Tuning an antibody Fv against a CheW-like protein

The target was a CheW-like domain-containing protein from Gemmatimonadota.

Target sequence: MGESGGARVVVCRVGGNRFALPVVAVREVVTSGIKARIPGAPAAVTGVVNLRGTLLTVISGAVLVGGAEPGLGGWLVVLAAFEGRVGIEVEEVEDIQIAEASEGVALLDVESLIRPLLAVGAAKG

Starting antibody Fv, numbered sequentially along each chain: VH: QVQLQQSGAELARPGASVKLSCKASGYTFTSYNINWVKQRTGQGLEWIGEILLADDYTYYNEKFKGKATLTADKSSSTAYMQLSSLTSEDSAVYFCTRDAVIGGRDKGMFGYWGQGTLVTVSA VL: QAVVTQESALTTSPGETVTLTCRSSTGLESKLDKFNWVQEKPDHLFTGLIGGNTNRLPGVPARFSGSLIGDKAALTITGAQTEDEAIYFCALGQFLSAVFGGGTKLTVL

Backbone model:
């Protein structure tokens, strides 16, 4: 099995916070589009966007890292998981680093955090 | 001293496959990514794909999906590229190239290059 | 997909400063979009020069510098030397992709 000591992460910034994703978990990084709201969706689900004919569910990066509100967007980090139909909205995509160099930045297991949000659209908060 | 030593020239028939090798030395093989690049005679360069050795992941230029397969043998510090279903359009010189620094994409891609492998596909 | 465009050819003289340019049809879309510069000398001798838009790579002579002017990358050779006669490629690295320009043939007379 490969060594993970040189594995790379993408560092994102939201609401004064930062988090990291494994580079292999990211399909692409694009500017955010116009979102359509989903009535009754969890707070973390801020809407859907149309990216080149594919509808993507938009998840707030700010809420994923513990914020109460979605925060500012600007960039959409499209995940490799979920057949490329989920994006995390962030204020900035700052860097690609070796995982060990991303000190103090939480490495998120985004699939585990997001999967419950997609299962049933309960508006429980 | 970083070196990327590529395998020798290949002469192949249409429809065949070839597997090119790129043996790395002078550095820790798994700390850097390896890219593969195509140069047709009298033409520019095309990026084929990248193998992320630390991440055990490979991704490709869409034009080369199904044509090229990138693998590596970490125990021998050797990267490979297999080209399948060869046609005359695959006749070219192929290069392996290593990132210049750790963090490659953001800090420097295409730092060190192999000498190239000529592939000739003839009917 | 982005198309990366370079001058096809430039001529300079020893001691002069010459600037090669490179631009992407899409511009720079994210902070991860970076230009790289590579030199090709006869018989497929490739050497990386500049990465991350401006980072001179190890072992590269100080006369080579990279910069951005707006969305356009520039490779400047300050005090060109006859051994700098070569083909210079720029490559735009984007997230999980890379695109080469057509190359600039630099002649030093």
């Amino acid at each position: 099995m490969g060594e993970s000591g040189g594995a790379r992460v993408v560092v994102c910034r939201v609401g004064g916070n930062r988090f990291a994703l494994p580079v292999v978990a990211v399909r692409e990084v694009v500017t955010s589009g116009i979102k359509a709201r989903i009535p009754g969706a969890p707070a973390a689900v801020t809407g859907v966007v149309n990216l080149r004919g594919t509808l993507l569910t938009v998840i707030s990066g700010a809420v994923l890292v513990g914020g109460a509100e979605p925060g500012l967007g600007g960039w959409l980090v499209v995940l490799a998981a979920f057949e490329g139909r989920v994006g995390i909205e962030v204020e900035e995509v700052e860097d690609i680093q070796i995982a060990e160099a991303s000190e103090g930045v939480a490495l998120l297991d985004v699939e585990s955090l997001i999967r419950p949000l997609l299962a049933v659209g309960a508006a429980k908060g | 001293q970083v070196q990327l030593q590529q395998s020798g020239a290949e002469l192949a028939r249409p429809g065949a496959s070839v597997k090119l090798s790129c043996k790395a030395s002078g550095y820790t093989f798994t700390s850097y990514n390896i890219n593969w690049v195509k140069q047709r005679t009298g033409q520019g360069l095309e990026w084929i794909g990248e193998i992320l050795l630390a991440d055990d992941y490979t991704y490709y230029n869409e034009k080369f999906k199904g044509k090229a397969t990138l693998t590596a043998d970490k125990s021998s510090s050797t990267a490979y590229m297999q080209l399948s279903s060869l046609t005359s359009e695959d006749s070219a010189v192929y290069f392996c190239t290593r990132d210049a620094v750790i963090g490659g994409r953001d800090k420097g891609m295409f730092g060190y290059w192999g000498q190239g492998t000529l592939v000739t596909v003839s009917a | 997909q982005a198309v990366v465009t370079q001058e096809s050819a430039l001529t300079t003289s020893p001691g002069e400063t010459v600037t090669l340019t490179c631009r992407s049809s899409t511009g720079l879309e994210s902070k991860l979009d970076k230009f790289n510069w590579v030199q090709e000398k006869p018989d497929h001798l490739f050497t990386g020069l500049i990465g991350g838009n401006t980072n001179r790579l190890p072992g590269v002579p100080a006369r080579f510098s990279g910069s951005l002017i707006g969305d356009k990358a520039a490779l400047t050779i300050t005090g060109a030397q006859t051994e700098d006669e070569a083909i210079y490629f720029c490559a735009l690295g984007q997230f999980l992709s890379a695109v080469f320009g057509g190359g600039t043939k630099l002649t030093v007379l």

The structures and binding effects described here were computed, not measured, and only experiments could confirm them.

The first trial combined heavy-chain Asp106Tyr with light-chain Glu29Gly. The aspartate had sat near another negative charge, target Asp95, while the glutamate had grazed target Trp75. Predicted affinity was far lower, so the starting design remained the reference, the design to beat. No reliable pose emerged, leaving no contacts to explain the loss, and neither swap could be blamed alone.

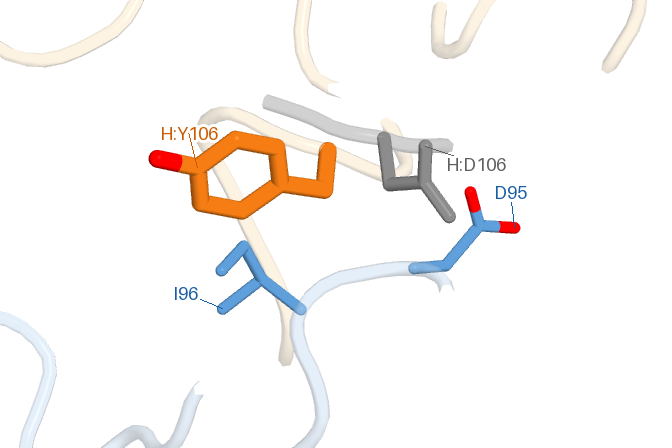
Heavy-chain Asp106Tyr beside target Asp95 and Ile96, with the old side chain gray, the new one orange and the target's residues blue. In every panel, a dashed line is a polar contact in that particular model; the text follows the consensus of the predictions, so the two can differ.

The second trial made one swap, heavy-chain Lys107Tyr, at a CDR-H3 lysine that had formed a salt bridge with target Asp95. Predicted affinity increased greatly, and this design became the reference. The tyrosine itself found no lasting partner, but the pose shifted. Heavy-chain Ser31 now lay against target Gly5 and shared a backbone hydrogen bond with target Gly6, while heavy-chain Tyr32 bonded to the backbone of target Gly5. The gain probably came from this repositioning, despite some lost packing on target Val10 and Ile98.

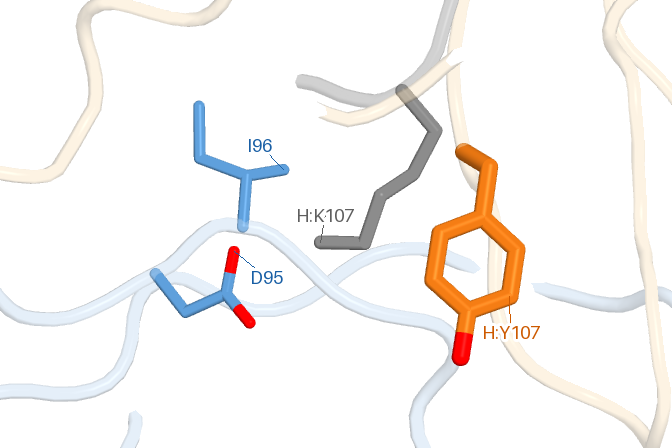
Heavy-chain Lys107Tyr with target Asp95 and Ile96.

Next came heavy-chain Asp55Glu with light-chain Phe95Ile. The aspartate had touched target Ala7 and Val24 and hydrogen-bonded to the backbone of target Arg8; the phenylalanine had covered target Val23, Val26, Glu28, Val29 and Ile96. The pair ranked about level with the reference and was not kept. Glutamate preserved the aspartate's contacts, whereas the smaller isoleucine reached only target Val26. New backbone hydrogen bonds from CDR-H3 to target Ile96 and Ile98 may have compensated.

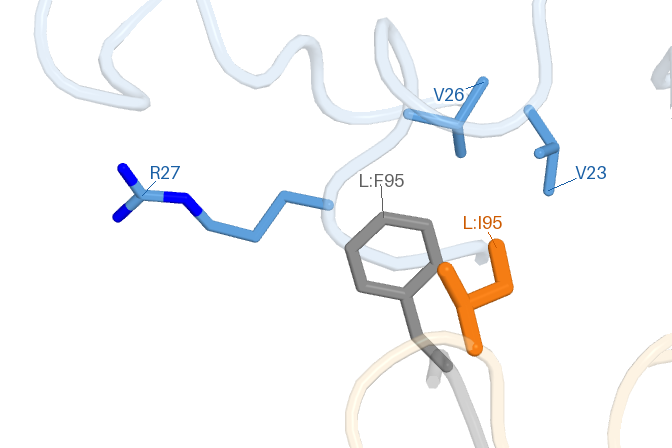
Light-chain Phe95Ile near target Val23, Val26 and Arg27, with the old binder laid onto the new pose.

Heavy-chain Gly104Ala added a methyl group where glycine had brushed target Ser4, Ile98 and Ala101. Predicted affinity was essentially unchanged, and the reference stood. The alanine's backbone bonded to that of target Ile98, and heavy-chain Arg98 gained a salt bridge with target Glu3. However, heavy-chain Arg105 and Asp106 lost theirs with target Asp95 and Arg8, suggesting an even trade.

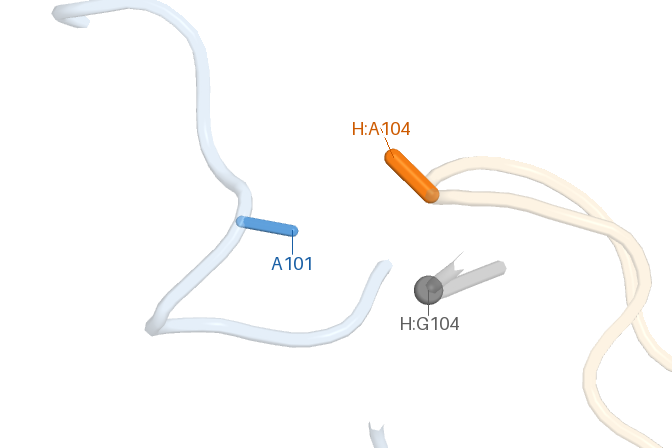
Heavy-chain Gly104Ala near target Ala101, with the old binder overlaid on the new pose.

The same glycine changed in heavy-chain Thr28His/Gly104Ser, along with a threonine that had lightly touched target Glu3. This design ranked lower and was set aside. The serine hydrogen-bonded to target Asp95, and the histidine made no stable contact. The pose also moved, undoing the CDR-H1 contacts with target Gly5 and Gly6 and bringing heavy-chain Asp106 near the like charge of target Asp95. Those costs plausibly outweighed the new bond.

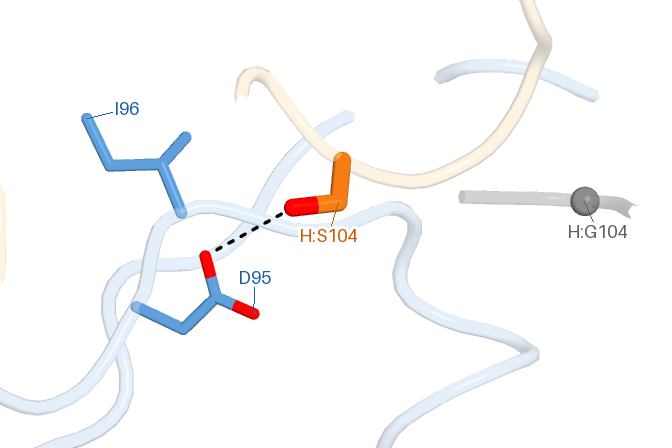
Heavy-chain Gly104Ser near target Asp95 and Ile96, with the old binder overlaid on the new pose.

Heavy-chain Tyr57Trp and light-chain Ser30Leu then enlarged residues that had rested against target Val24 and Trp75, respectively. The combination was predicted to be severely damaging and was dropped. The complex could not be modelled with confidence, so crowding at either site was only a guess at the cause.

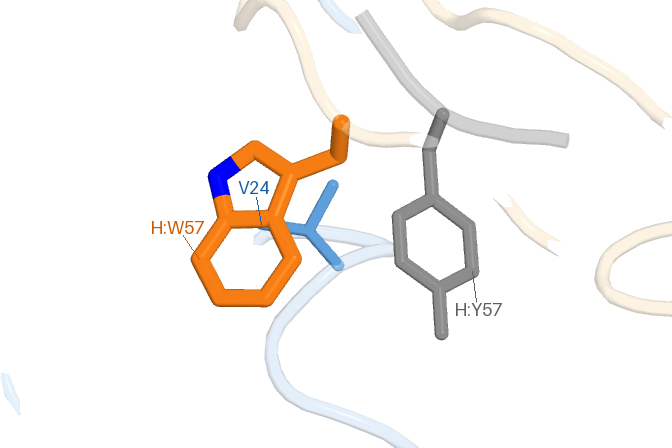
Heavy-chain Tyr57Trp with target Val24.

The seventh trial paired heavy-chain Asn33Asp with light-chain Leu28Ala. The asparagine had just reached target Arg8, and the leucine had made no consistent contact. Predicted affinity decreased, so neither swap was kept. The new aspartate did form a salt bridge with target Arg8, while the alanine stayed out of contact. Removing water from a charge can cost more than a salt bridge repays, or the leucine may have supported its own loop; the contacts did not settle the matter.

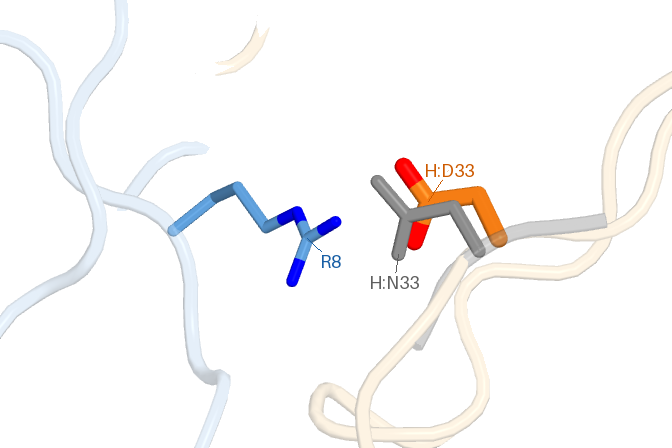
Heavy-chain Asn33Asp with target Arg8.

Heavy-chain Asp55Thr returned to the CDR-H2 aspartate that had contacted target Ala7, Val24 and the Arg8 backbone. It ranked lower, and the aspartate stayed. Threonine retained only the packing on target Val24, and neighboring heavy-chain Ala54 lost touch with target Gly6. Its hydroxyl, close to the main chain, probably could not reach the backbone that both aspartate and glutamate had bonded to.

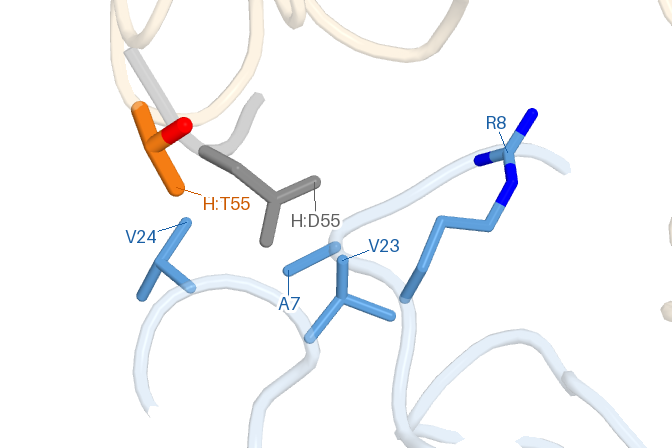
Heavy-chain Asp55Thr among target Ala7, Arg8, Val23 and Val24.

Light-chain Leu32Tyr placed an aromatic ring where leucine had nestled against target Val93, Asp95 and Ile96. Predicted affinity was lower, and the reference held. The tyrosine kept those partners, added target Val29 and bonded to the backbone of target Glu94. Elsewhere, light-chain Phe95 lost target Val29, and heavy-chain Asp55 lost its bond to target Arg8. The larger ring seemed to make its contacts at other residues' expense.

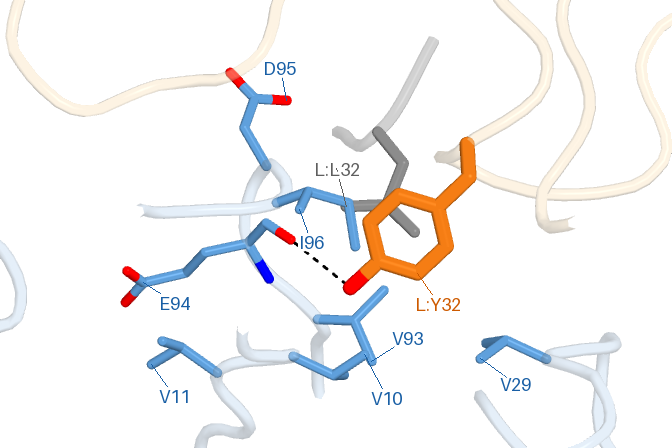
Light-chain Leu32Tyr among target Val29, Val93, Glu94, Asp95 and Ile96.

Light-chain Leu32Thr put a smaller side chain against that same patch of target Val93, Asp95 and Ile96. It was predicted to be tolerated, with no gain to carry forward. Threonine touched the same residues as leucine, suggesting that this position accommodated a modest, branched side chain more readily than a large ring.

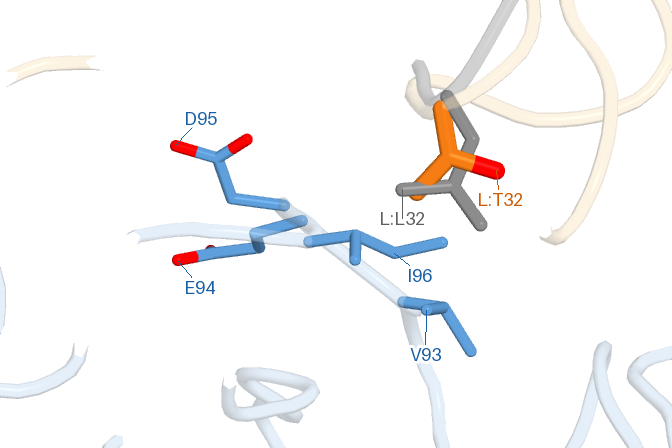
Light-chain Leu32Thr with target Val93, Glu94, Asp95 and Ile96.

Heavy-chain Tyr57Phe removed the hydroxyl from a ring that had leaned on target Val24. The design ranked about the same, leaving the reference in place. Phenylalanine maintained that packing, so the ring appeared to matter more than its hydroxyl, as would suit a nonpolar partner like valine.

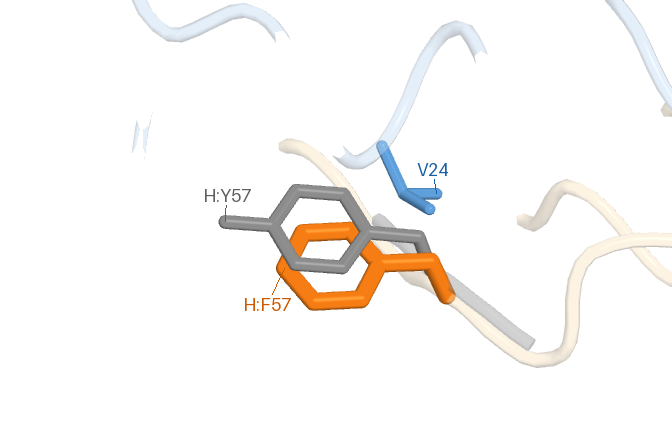
Heavy-chain Tyr57Phe with target Val24.

The twelfth trial joined heavy-chain Asp55His to light-chain Ser30Gly. The aspartate had engaged target Ala7, Arg8 and Val24, and the serine had lain against target Trp75. Predicted affinity hardly moved, and the swaps were not adopted. Histidine preserved the bond to the target Arg8 backbone and extended its packing to target Arg8 and Val23, while glycine merely skimmed target Val29. This fitted the idea that the hydrogen bond mattered more than negative charge at heavy-chain position 55, although the swaps could have offset each other.

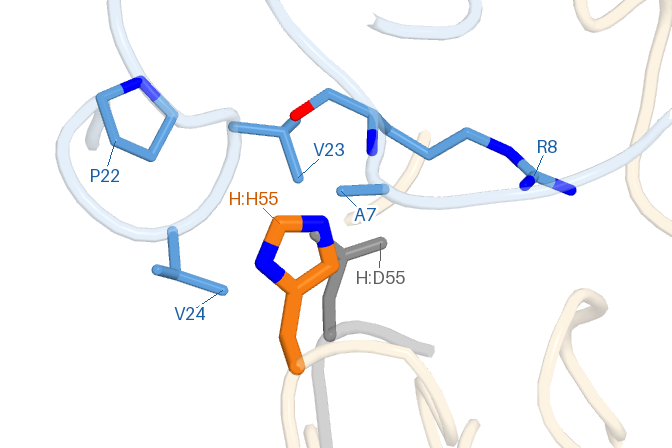
Heavy-chain Asp55His among target Ala7, Arg8, Pro22, Val23 and Val24.

Heavy-chain Asp106Glu lengthened an acidic side chain that, in this reference, had both packed against target Arg8 and formed a salt bridge with it. The swap was predicted to be tolerated but offered no advantage, so it was left behind. Glutamate kept the salt bridge without the packing; apparently either length could serve for the charge pair.

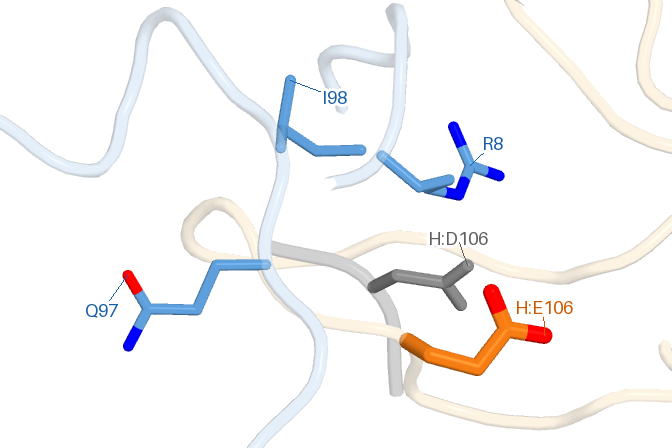
Heavy-chain Asp106Glu with target Arg8, Gln97 and Ile98.

In heavy-chain Thr28His/Tyr59Gly, the threonine had grazed target Glu3, and the tyrosine had hydrogen-bonded to the backbone of target Val23. The result ranked alongside the reference without replacing it. Neither new residue held a contact with the target, and heavy-chain Asp55 moved its packing from target Val24 to Val23. The tyrosine's bond therefore looked dispensable.

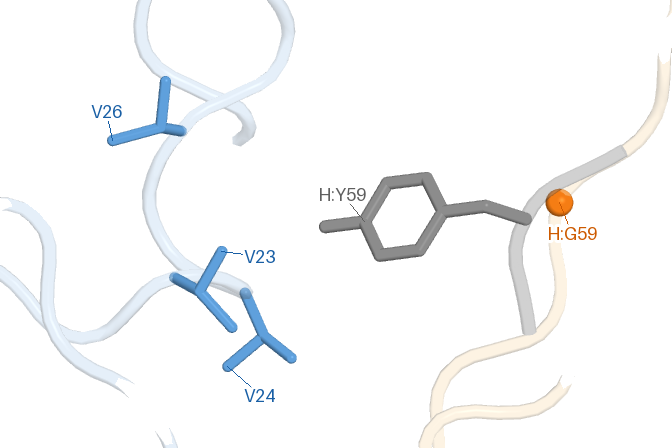
Heavy-chain Tyr59Gly with target Val23, Val24 and Val26.

Heavy-chain Tyr32Phe/Asp106Tyr changed a tyrosine that had touched target Gly5 and bonded to its backbone, together with the aspartate paired with target Arg8. Predicted affinity increased, and both swaps entered the reference. The phenylalanine lay along target Glu3, Ser4 and Gly5. The new tyrosine spread over target Arg8, Ile96 and Ile98, and its backbone hydrogen-bonded to target Gln97. Heavy-chain Arg98 also gained a salt bridge with target Glu3.

Broader aromatic packing probably repaid the lost polar contacts, though neither swap could take sole credit. Heavy-chain Asp106Tyr had also been in the first trial, whose design ranked far lower, so the accompanying swap or the background apparently mattered.

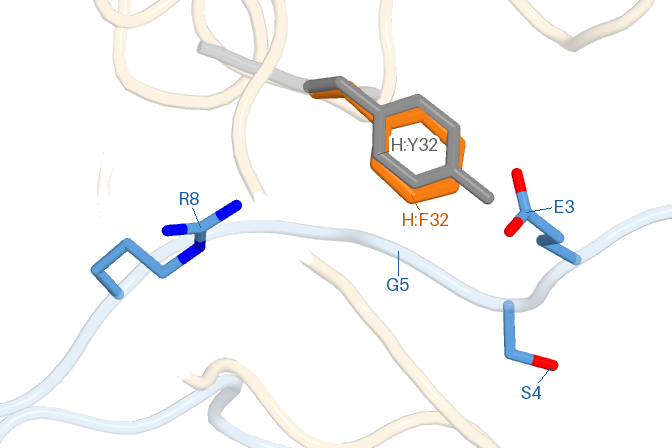
Heavy-chain Tyr32Phe with target Glu3, Ser4, Gly5 and Arg8.

Light-chain Ser30Arg introduced a long, positive side chain where serine had touched target Trp75. It was predicted to be damaging and was not kept. The arginine lost that contact and only brushed target Arg27, Glu28 and Val29. Target Arg8 also changed partners, losing heavy-chain Asp55 and Asp99 while gaining a salt bridge with heavy-chain Glu50 and a hydrogen bond with heavy-chain Tyr106. Arginine may have been too large for the site, unsettling contacts across the interface.

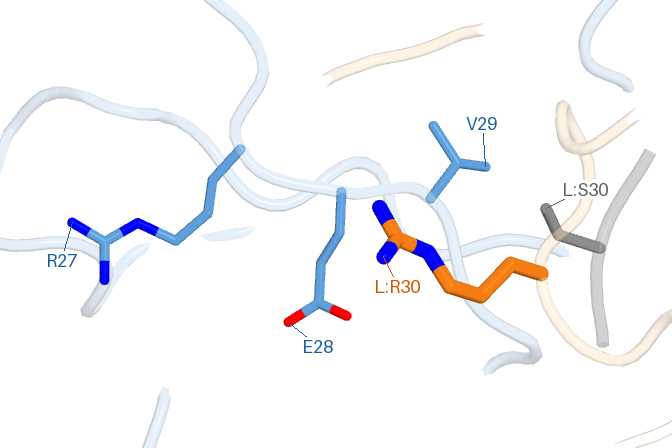
Light-chain Ser30Arg near target Arg27, Glu28 and Val29, with the old binder overlaid on the new pose.

The best design overall carried heavy-chain Tyr32Phe/Asp106Tyr/Lys107Tyr and an unchanged light chain. Its predicted affinity was far higher than the starting design's, and its interface was modelled with confidence.

Final sequence: VH: QVQLQQSGAELARPGASVKLSCKASGYTFTSFNINWVKQRTGQGLEWIGEILLADDYTYYNEKFKGKATLTADKSSSTAYMQLSSLTSEDSAVYFCTRDAVIGGRYYGMFGYWGQGTLVTVSA VL: QAVVTQESALTTSPGETVTLTCRSSTGLESKLDKFNWVQEKPDHLFTGLIGGNTNRLPGVPARFSGSLIGDKAALTITGAQTEDEAIYFCALGQFLSAVFGGGTKLTVL

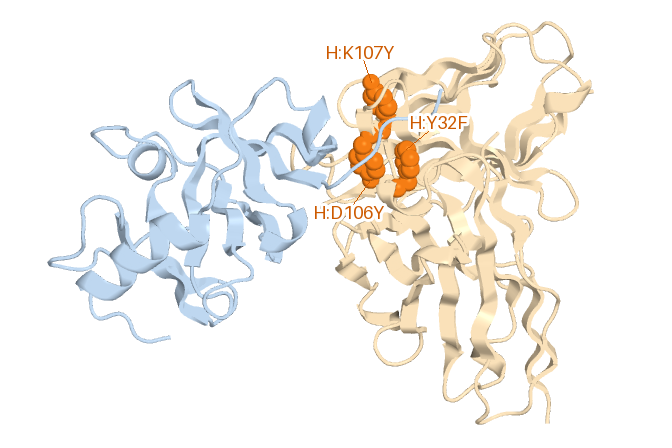
The whole final complex, with the target pale blue, the binder pale orange and side chains that differ from the start as orange spheres.

Taken together, the predictions favored a binder that held both the target's N-terminal segment and its strand from Glu92 to Ile98. Heavy-chain Ser31 and Phe32 lined the former, and heavy-chain Tyr106 spanned the two, in a design where tyrosine was preferred to lysine at heavy-chain position 107. Charged partners surrounded them: heavy-chain Arg98 for target Glu3, heavy-chain Asp99 for target Arg8, and heavy-chain Arg105 and light-chain Lys34 for target Asp95.

On the heavy chain, the predictions also favored a residue at position 55 able to bond to the target Arg8 backbone, and tyrosine or phenylalanine at 57. On the light chain, they favored a small residue at 30, leucine or threonine at 32, and a hydrophobic one at 95. They argued against light-chain Arg30 or Tyr32 and heavy-chain Thr55, and against enlarging heavy-chain position 57 and light-chain position 30 together. An added hydrogen bond or salt bridge did not by itself ensure higher predicted affinity, particularly when established contacts were lost.